The starting design was a 76-residue minibinder that laid several of its strands against a Rhizopus protein, the Protection of telomeres protein 1 ssDNA-binding domain-containing protein.

The target sequence, which may be just one domain: MPYSRRRPLLRTCDIANSHTDFFDYIGMVVTLHELIPNKIIINLTDFTENPRPYENTHLSIDYRLVIQATVWDGNTIPARNLSIGDFVLLEDVMRKNINGVLAFTLHGKNIDRLFVHKLARSDIRLRDLLERKRVYEEERLIEITREESPADQPTIIDSGKKKKKKKKKKKKKK

The starting binder: MEKDVKVYYDKKFQKGKIIQEGDILQVILEDQEKIYDIKDLKLKRVNVINDEGKPEDILLVRNKKGEPIMSIILNQ

Computed backbone of the complex, before any changes:
Amino acid sequence: MPYSRRRPLLRTCDIANSHTDFFDYIGMVVTLHELIPNKIIINLTDFTENPRPYENTHLSIDYRLVIQATVWDGNTIPARNLSIGDFVLLEDVMRKNINGVLAFTLHGKNIDRLFVHKLARSDIRLRDLLERKRVYEEERLIEITREESPADQPTIIDSGKKKKKKKKKKKKKK
Amino acid sequence: MEKDVKVYYDKKFQKGKIIQEGDILQVILEDQEKIYDIKDLKLKRVNVINDEGKPEDILLVRNKKGEPIMSIILNQ
């Protein structure tokens, strides 16, 4: 039965309610850190919501769209070749609930098979992810543009740059 | 500044203490002491959740070539 050995491909938003602990995952690398030689932590997004995210406000992506993955042992070798912004397929990852945070791991006990695959942007499996990314980025740009209201117009004389030069303070003497 | 920490160095985790004064970072390990000029390092602060579900505040220490020297867990 070949499909009994296949893992479902899950989006971040589908992981928590999956009937199985093991799945395949496709995402974009948000951060990547090698903490020790056999352990790499990757923050990933597929631009779907994580229902139990780790609230990390230092990320370039809304943390509500991010899931943390831990890559162990032999799988760290292909993972080191990843960079921020790369798209990756991780095979046979295992769902984890870490103190109420939804995450997953990729254990590397069998190095005879490649479980980490860098995907080209033309990969058909990325179509929906790339569309969600495009929508996310457009919505973010719209929000930034709205914050530049006409009330934030420069001063009558000049930009605020000249005012910084004029704010030179002198120490008062008796 | 002085802080008790956990350090991954020389292929093992060990207890340590960091002391920073200006541009000098001193890392006291169980059996040795390392002194660095911060300008010779590439430092990166990382916030992750560990395998026990606790937040970890980690300082990744690399040389100028980007090669790892040590990892310091700041919130022991």
């Amino acid at each position: 039965m070949p499909y009994s050995r296949r893992r479902p491909l899950l989006r971040t938003c589908d992981i928590a309610n999956s009937h199985t602990d093991f799945f395949d995952y496709i995402g974009m690398v948000v951060t990547l850190h090698e903490l020790i030689p056999n352990k790499i932590i990757i923050n990933l997004t597929d631009f779907t919501e994580n229902p139990r995210p780790y609230e990390n406000t230092h990320l370039s992506i809304d943390y509500r769209l991010v899931i943390q993955a831990t890559v162990w042992d032999g799988n760290t070798i292909p993972a080191r070749n990843l960079s921020i912004g790369d798209f990756v397929l991780l095979e046979d990852v295992m769902r984890k609930n870490i103190n109420g945070v939804l995450a997953f791991t990729l254990h590397g006990k069998n190095i005879d098979r490649l479980f980490v695959h860098k995907l080209a942007r033309s990969d058909i499996r990325l179509r929906d992810l790339l569309e969600r990314k495009r929508v996310y980025e457009e919505e973010r740009l719209i929000e930034i543009t709205r914050e530049e209201s006409p009330a934030d117009q420069p001063t009558i004389i000049d930009s605020g740059k000249k005012k910084k030069k004029k704010k030179k303070k002198k120490k008062k003497k008796k | 500044m002085e802080k008790d920490v956990k350090v991954y160095y020389d292929k093992k985790f060990q207890k340590g203490k960091i002391i920073q004064e200006g541009d000098i970072l001193q890392v006291i390990l169980e059996d040795q002491e390392k002194i660095y000029d911060i300008k010779d390092l590439k430092l990166k602060r990382v916030n992750v959740i560990n395998d026990e579900g606790k937040p970890e505040d980690i300082l990744l220490v690399r040389n100028k070539k980007g090669e790892p020297i040590m990892s310091i867990i700041l919130n022991q």

Nothing was measured in a lab: the structures are predictions, and each effect was judged from the computed interface.

The binder's fifth strand ran along the site, with N47 and I49 making backbone hydrogen bonds to target N56 and Q68. From that strand, K44 and V46 leaned on target H33, V48 on target I41, and I49 on target Y54 and V101. Binder D51 formed a salt bridge with target K39, and binder P55 met target Y54. Binder Y8, F13, I58, L60 and S71 gathered around the target stretch from H33 to P37. Every mutation below was made in the binder, on the best design so far, called the current lead.

The first trial, V48→Y, replaced a valine that rested on target I41. Predicted affinity rose, and the variant became the current lead. The binder shifted, the tyrosine reached target L35 as well as I41, and binder N47 settled against target Y54. The larger ring probably covered more of this hydrophobic patch.

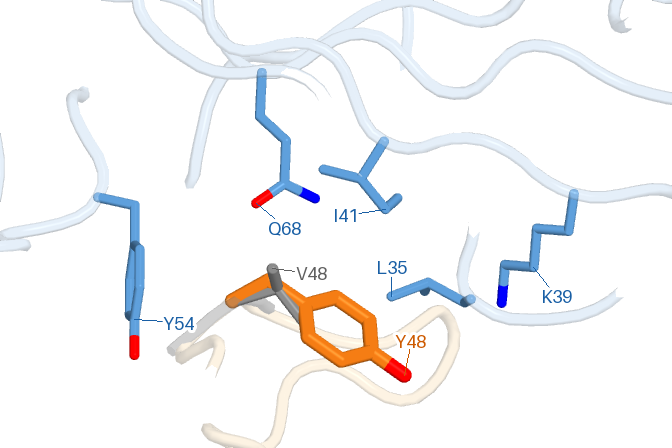
V48→Y, with the old side chain in gray, the new one in orange, and target L35, K39, I41, Y54 and Q68 in blue. Dashes in these pictures mark polar contacts in a single prediction; the discussion ignores those that don't recur across predictions.

V46→P + L60→K changed a valine lying against target H33 and a leucine now touching target L35. The calculation strongly disfavored the pair, and it was dropped. No reliable pose emerged, so there were no new contacts to read. Proline can disrupt a strand and lysine is a poor partner for leucine, but either mutation could have been responsible.

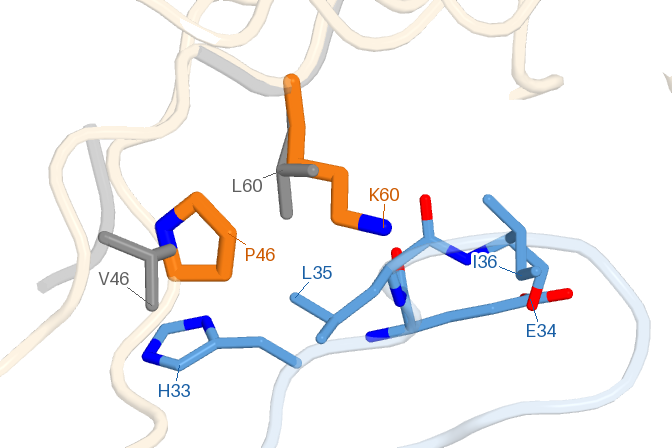
V46→P + L60→K laid onto the earlier design's pose, beside target H33, E34, L35 and I36.

V46→I added a single carbon to the same valine on target H33. Predicted affinity was lower, so valine stayed. Isoleucine still met H33 and binder Y48 gained target Q68, but binder P55 left target Y54 and binder G53 lost a backbone hydrogen bond to target N99. The extra bulk may have disturbed the fit farther along.

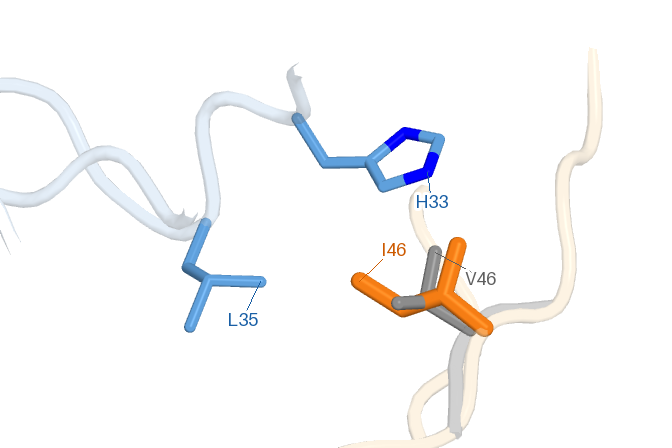
V46→I near target H33 and L35, with the old binder laid onto the new pose.

Next, P55→D put an acidic side chain where proline had pressed against target Y54. This was predicted to be helpful and was carried forward. Aspartate kept the packing and added a hydrogen bond to Y54. That bond plausibly outweighed two losses: a hydrogen bond from binder N47 to the same tyrosine, and the salt bridge from binder D51 to target K39.

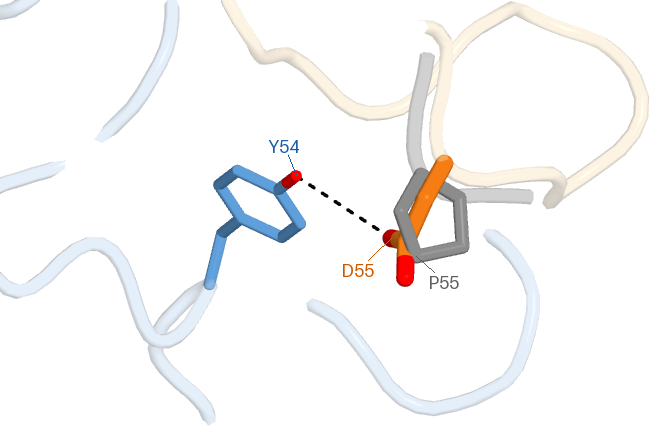
P55→D beside target Y54.

D51→N removed the charge from a loop residue that by now only grazed target K39, W72 and I98. Predicted affinity hardly moved, and the current lead stood. Asparagine brushed target T70, W72 and I98 just as lightly, suggesting that neither short side chain contributed much in this pose.

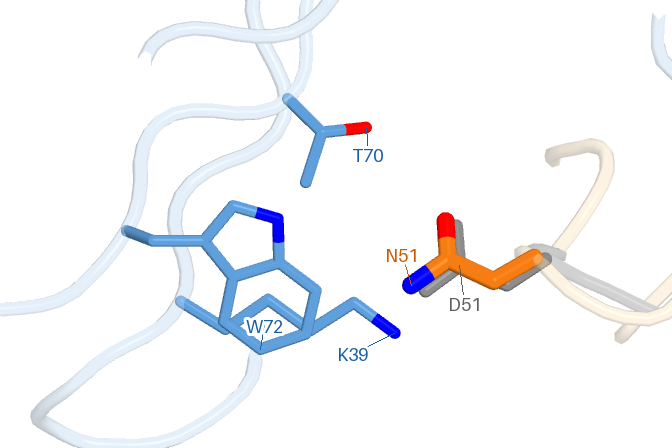
D51→N with target K39, T70 and W72.

Y8→F took the hydroxyl off a ring lying on target I36 and P37. The mutation was predicted to be harmless, with no gain, and was not kept. Phenylalanine held both contacts, so the hydroxyl appeared to be dispensable.

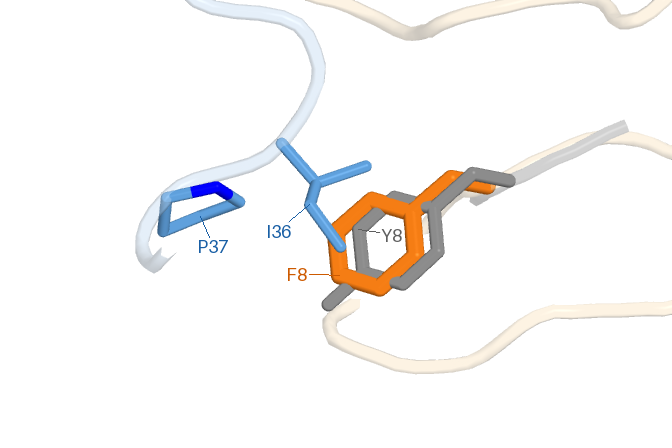
Y8→F next to target I36 and P37.

In the seventh strand, S71→T added a methyl group to a serine hydrogen-bonded to the backbone of target L35. The calculation favored it, making this the current lead. Threonine kept the bond, while binder Y48 gained packing against target K39 and Q68 and binder I58 came away from target L35. The added nonpolar bulk may have helped seat this part of the interface.

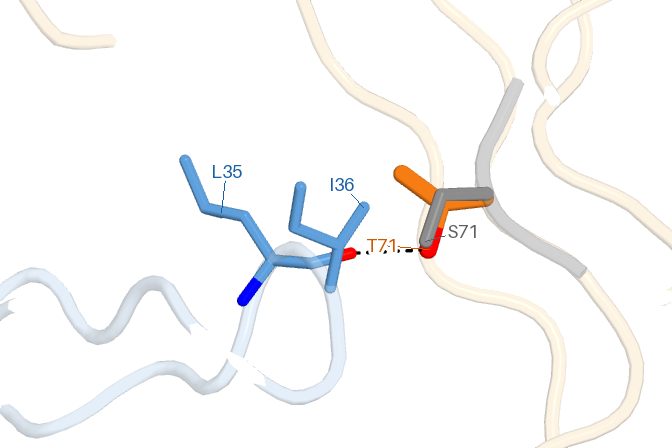
S71→T alongside target L35 and I36.

L60→M exchanged the branched leucine on target L35 for a longer, more flexible side chain. Predicted affinity fell, and leucine remained. The binder moved, with methionine lying on target H33 instead. Leucine's shape seemed better suited to covering L35.

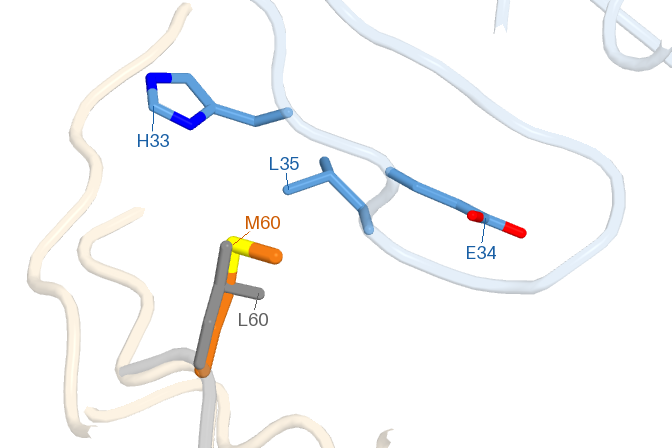
L60→M with target H33, E34 and L35.

I49→L + D51→E altered two nearby positions. The isoleucine had nestled against target Y54, I98 and V101, with a backbone hydrogen bond to target Q68, while the aspartate only skimmed target W72 and I98. Predicted affinity was about the same, and neither mutation was adopted. Leucine kept the isoleucine's partners, and glutamate formed a salt bridge with target K39 and leaned on W72, but binder G53 lost its backbone bond to target N99. Gains and losses may have cancelled.

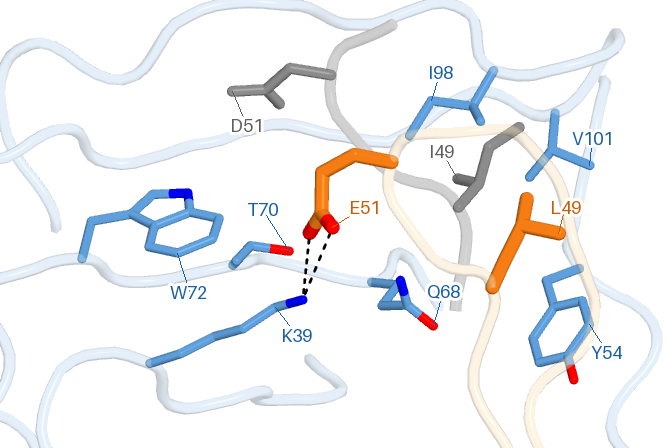
I49→L + D51→E among target K39, Y54, Q68, W72, I98 and V101.

Y48→V restored the original residue where tyrosine now spanned target L35, K39, I41 and Q68 and hydrogen-bonded to K39. The reversal was predicted to be harmful and was set aside. Valine reached only I41, and although binder I58 returned to target L35, that apparently could not replace the ring.

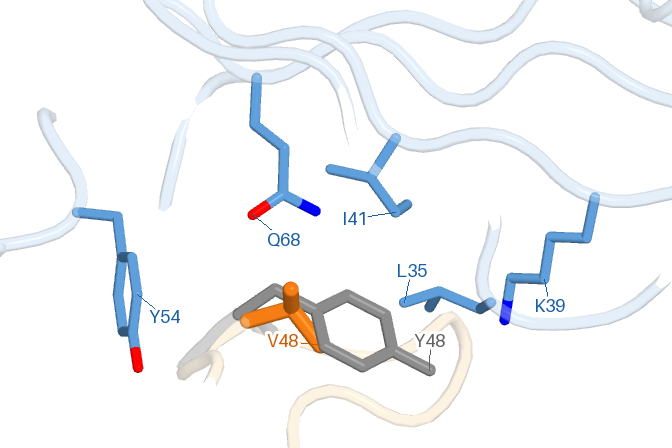
Y48→V facing target L35, K39, I41, Y54 and Q68.

Y48→S offered those same target residues a small polar side chain. Predicted affinity fell sharply, so tyrosine stayed. The pose changed, binder I58 again met target L35, and serine made only glancing contact with target L35, Y54 and Q68. The order of tyrosine, then valine, then serine suggests that this position rewards reach and hydrophobic surface.

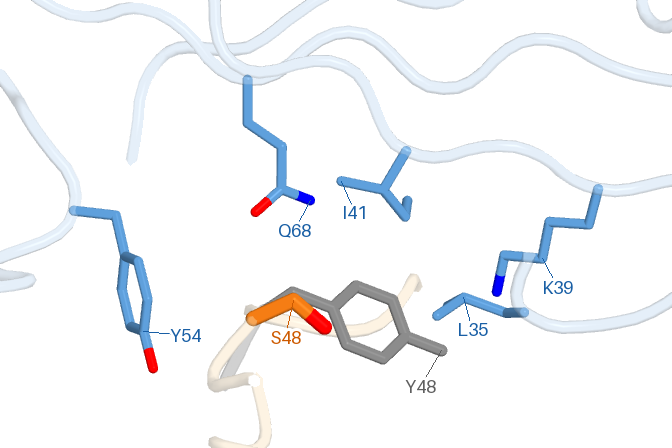
Y48→S with target L35, K39, I41, Y54 and Q68.

I49→L was then tried alone, at the site formed by target Y54, I98 and V101. It was disfavored by the calculation and discarded. Leucine kept all those partners and the backbone bond to target Q68, so the contacts do not explain the drop, though isoleucine's greater preference for strands might. Since the earlier pair had broken even on the same lead, D51→E had probably offset a cost from leucine.

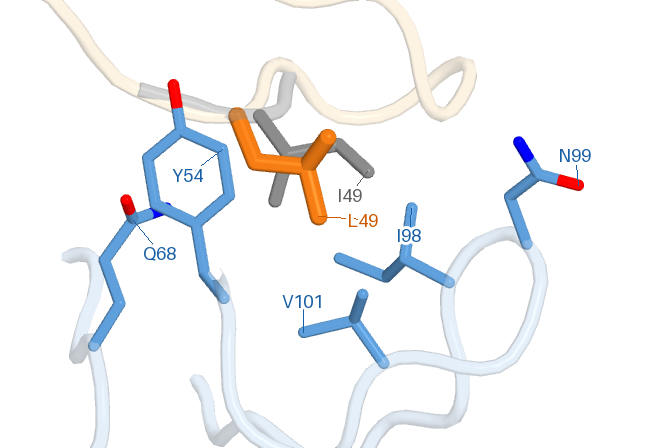
I49→L amid target Y54, Q68, I98, N99 and V101.

T71→M replaced the threonine bonded to the backbone of target L35. The calculation showed no real preference, and threonine was retained. Methionine gave up the hydrogen bond but packed against L35, so nonpolar contact could apparently stand in for it.

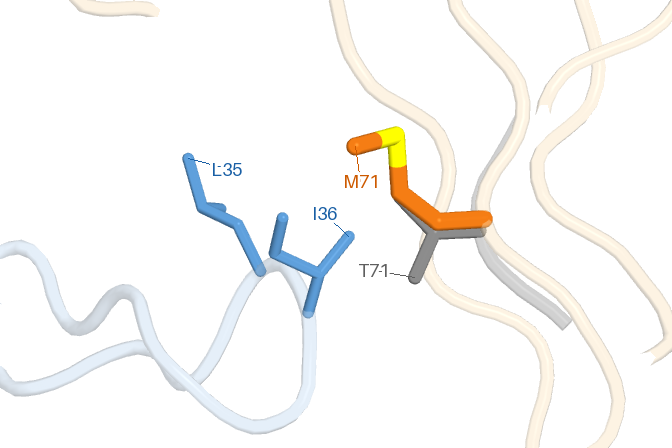
T71→M near target L35 and I36.

F13→L removed a second-strand aromatic ring that sat on target I36. Predicted affinity came out lower, leaving the current lead in place. The binder shifted, and leucine found no lasting contact with the target, probably because it lacked the ring's reach.

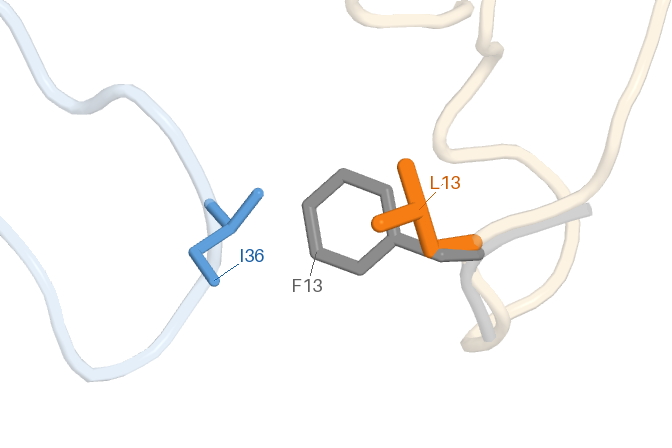
F13→L beside target I36.

N47→I + D51→E changed two loosely engaged residues, the asparagine near target Y54 and N56 and the aspartate near target W72 and I98. Predicted affinity was higher, and both mutations entered the current lead. Isoleucine lay against Y54 and made a backbone hydrogen bond to N56, while the longer glutamate again paired with target K39 and rested on W72. The earlier trials point to a benefit from glutamate, but N47→I was never tested alone, so its share is unknown.

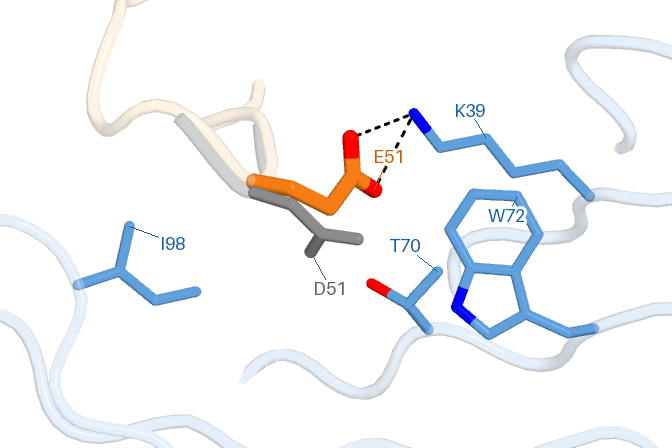
D51→E with target K39, T70, W72 and I98.

Y48→V was repeated on this new lead, where tyrosine still covered target L35, K39, I41 and Q68, hydrogen-bonded to K39, and also made a backbone bond to target Y54. Predicted affinity fell again, and tyrosine was kept. Valine preserved the backbone bond but packed only against I41, which again suggests that the tyrosine's broad coverage mattered.

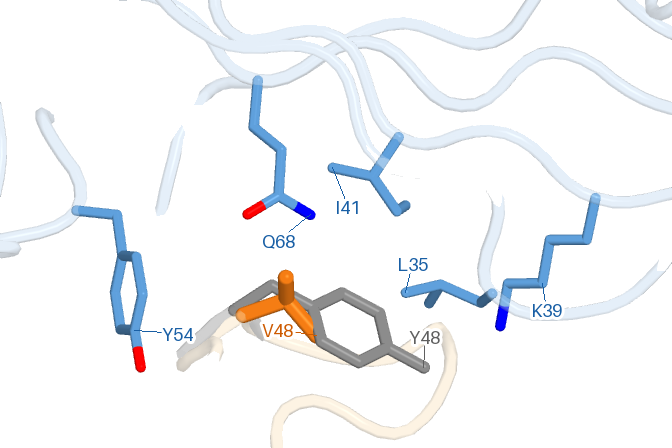
Y48→V in the later design, with target L35, K39, I41, Y54 and Q68.

The best design overall carried N47→I + V48→Y + D51→E + P55→D + S71→T. Its interface was confidently modelled, and its predicted affinity was far higher than that of the starting design.

The final binder: MEKDVKVYYDKKFQKGKIIQEGDILQVILEDQEKIYDIKDLKLKRVIYINEEGKDEDILLVRNKKGEPIMTIILNQ

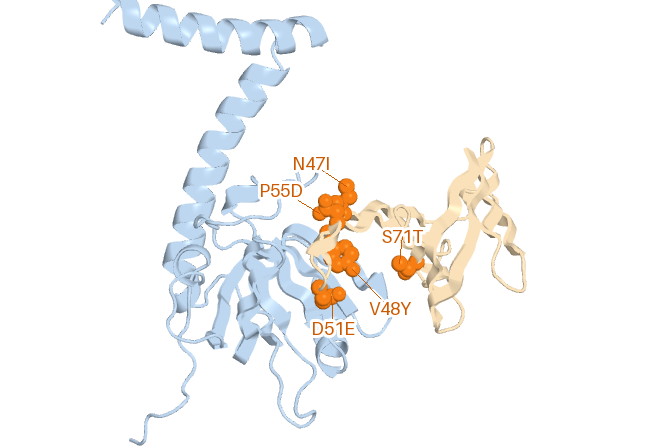
The whole final complex, with the target in pale blue, the binder in pale orange, and side chains that differ from the start as orange spheres.

Against this target, the predictions favor a binder strand held by backbone hydrogen bonds to target Y54, N56 and Q68. On that strand, they prefer tyrosine at binder position 48, spanning target L35, K39, I41 and Q68, and isoleucine at 49, against target Y54, I98 and V101. Nearby, they favor aspartate at binder position 55 to bond with target Y54, and glutamate at 51 to reach target K39 and W72. Isoleucine at binder position 47 fits this arrangement, though its own value is untested.

Along target H33 to P37, the calculation favors binder V46, L60 and F13. It accepts tyrosine or phenylalanine at binder position 8, and at 71 it prefers threonine to serine, with methionine doing about as well as threonine. The binder changes it disfavors are small side chains at 48, leucine at 13 or 49, isoleucine at 46, methionine at 60, and proline at 46 combined with lysine at 60.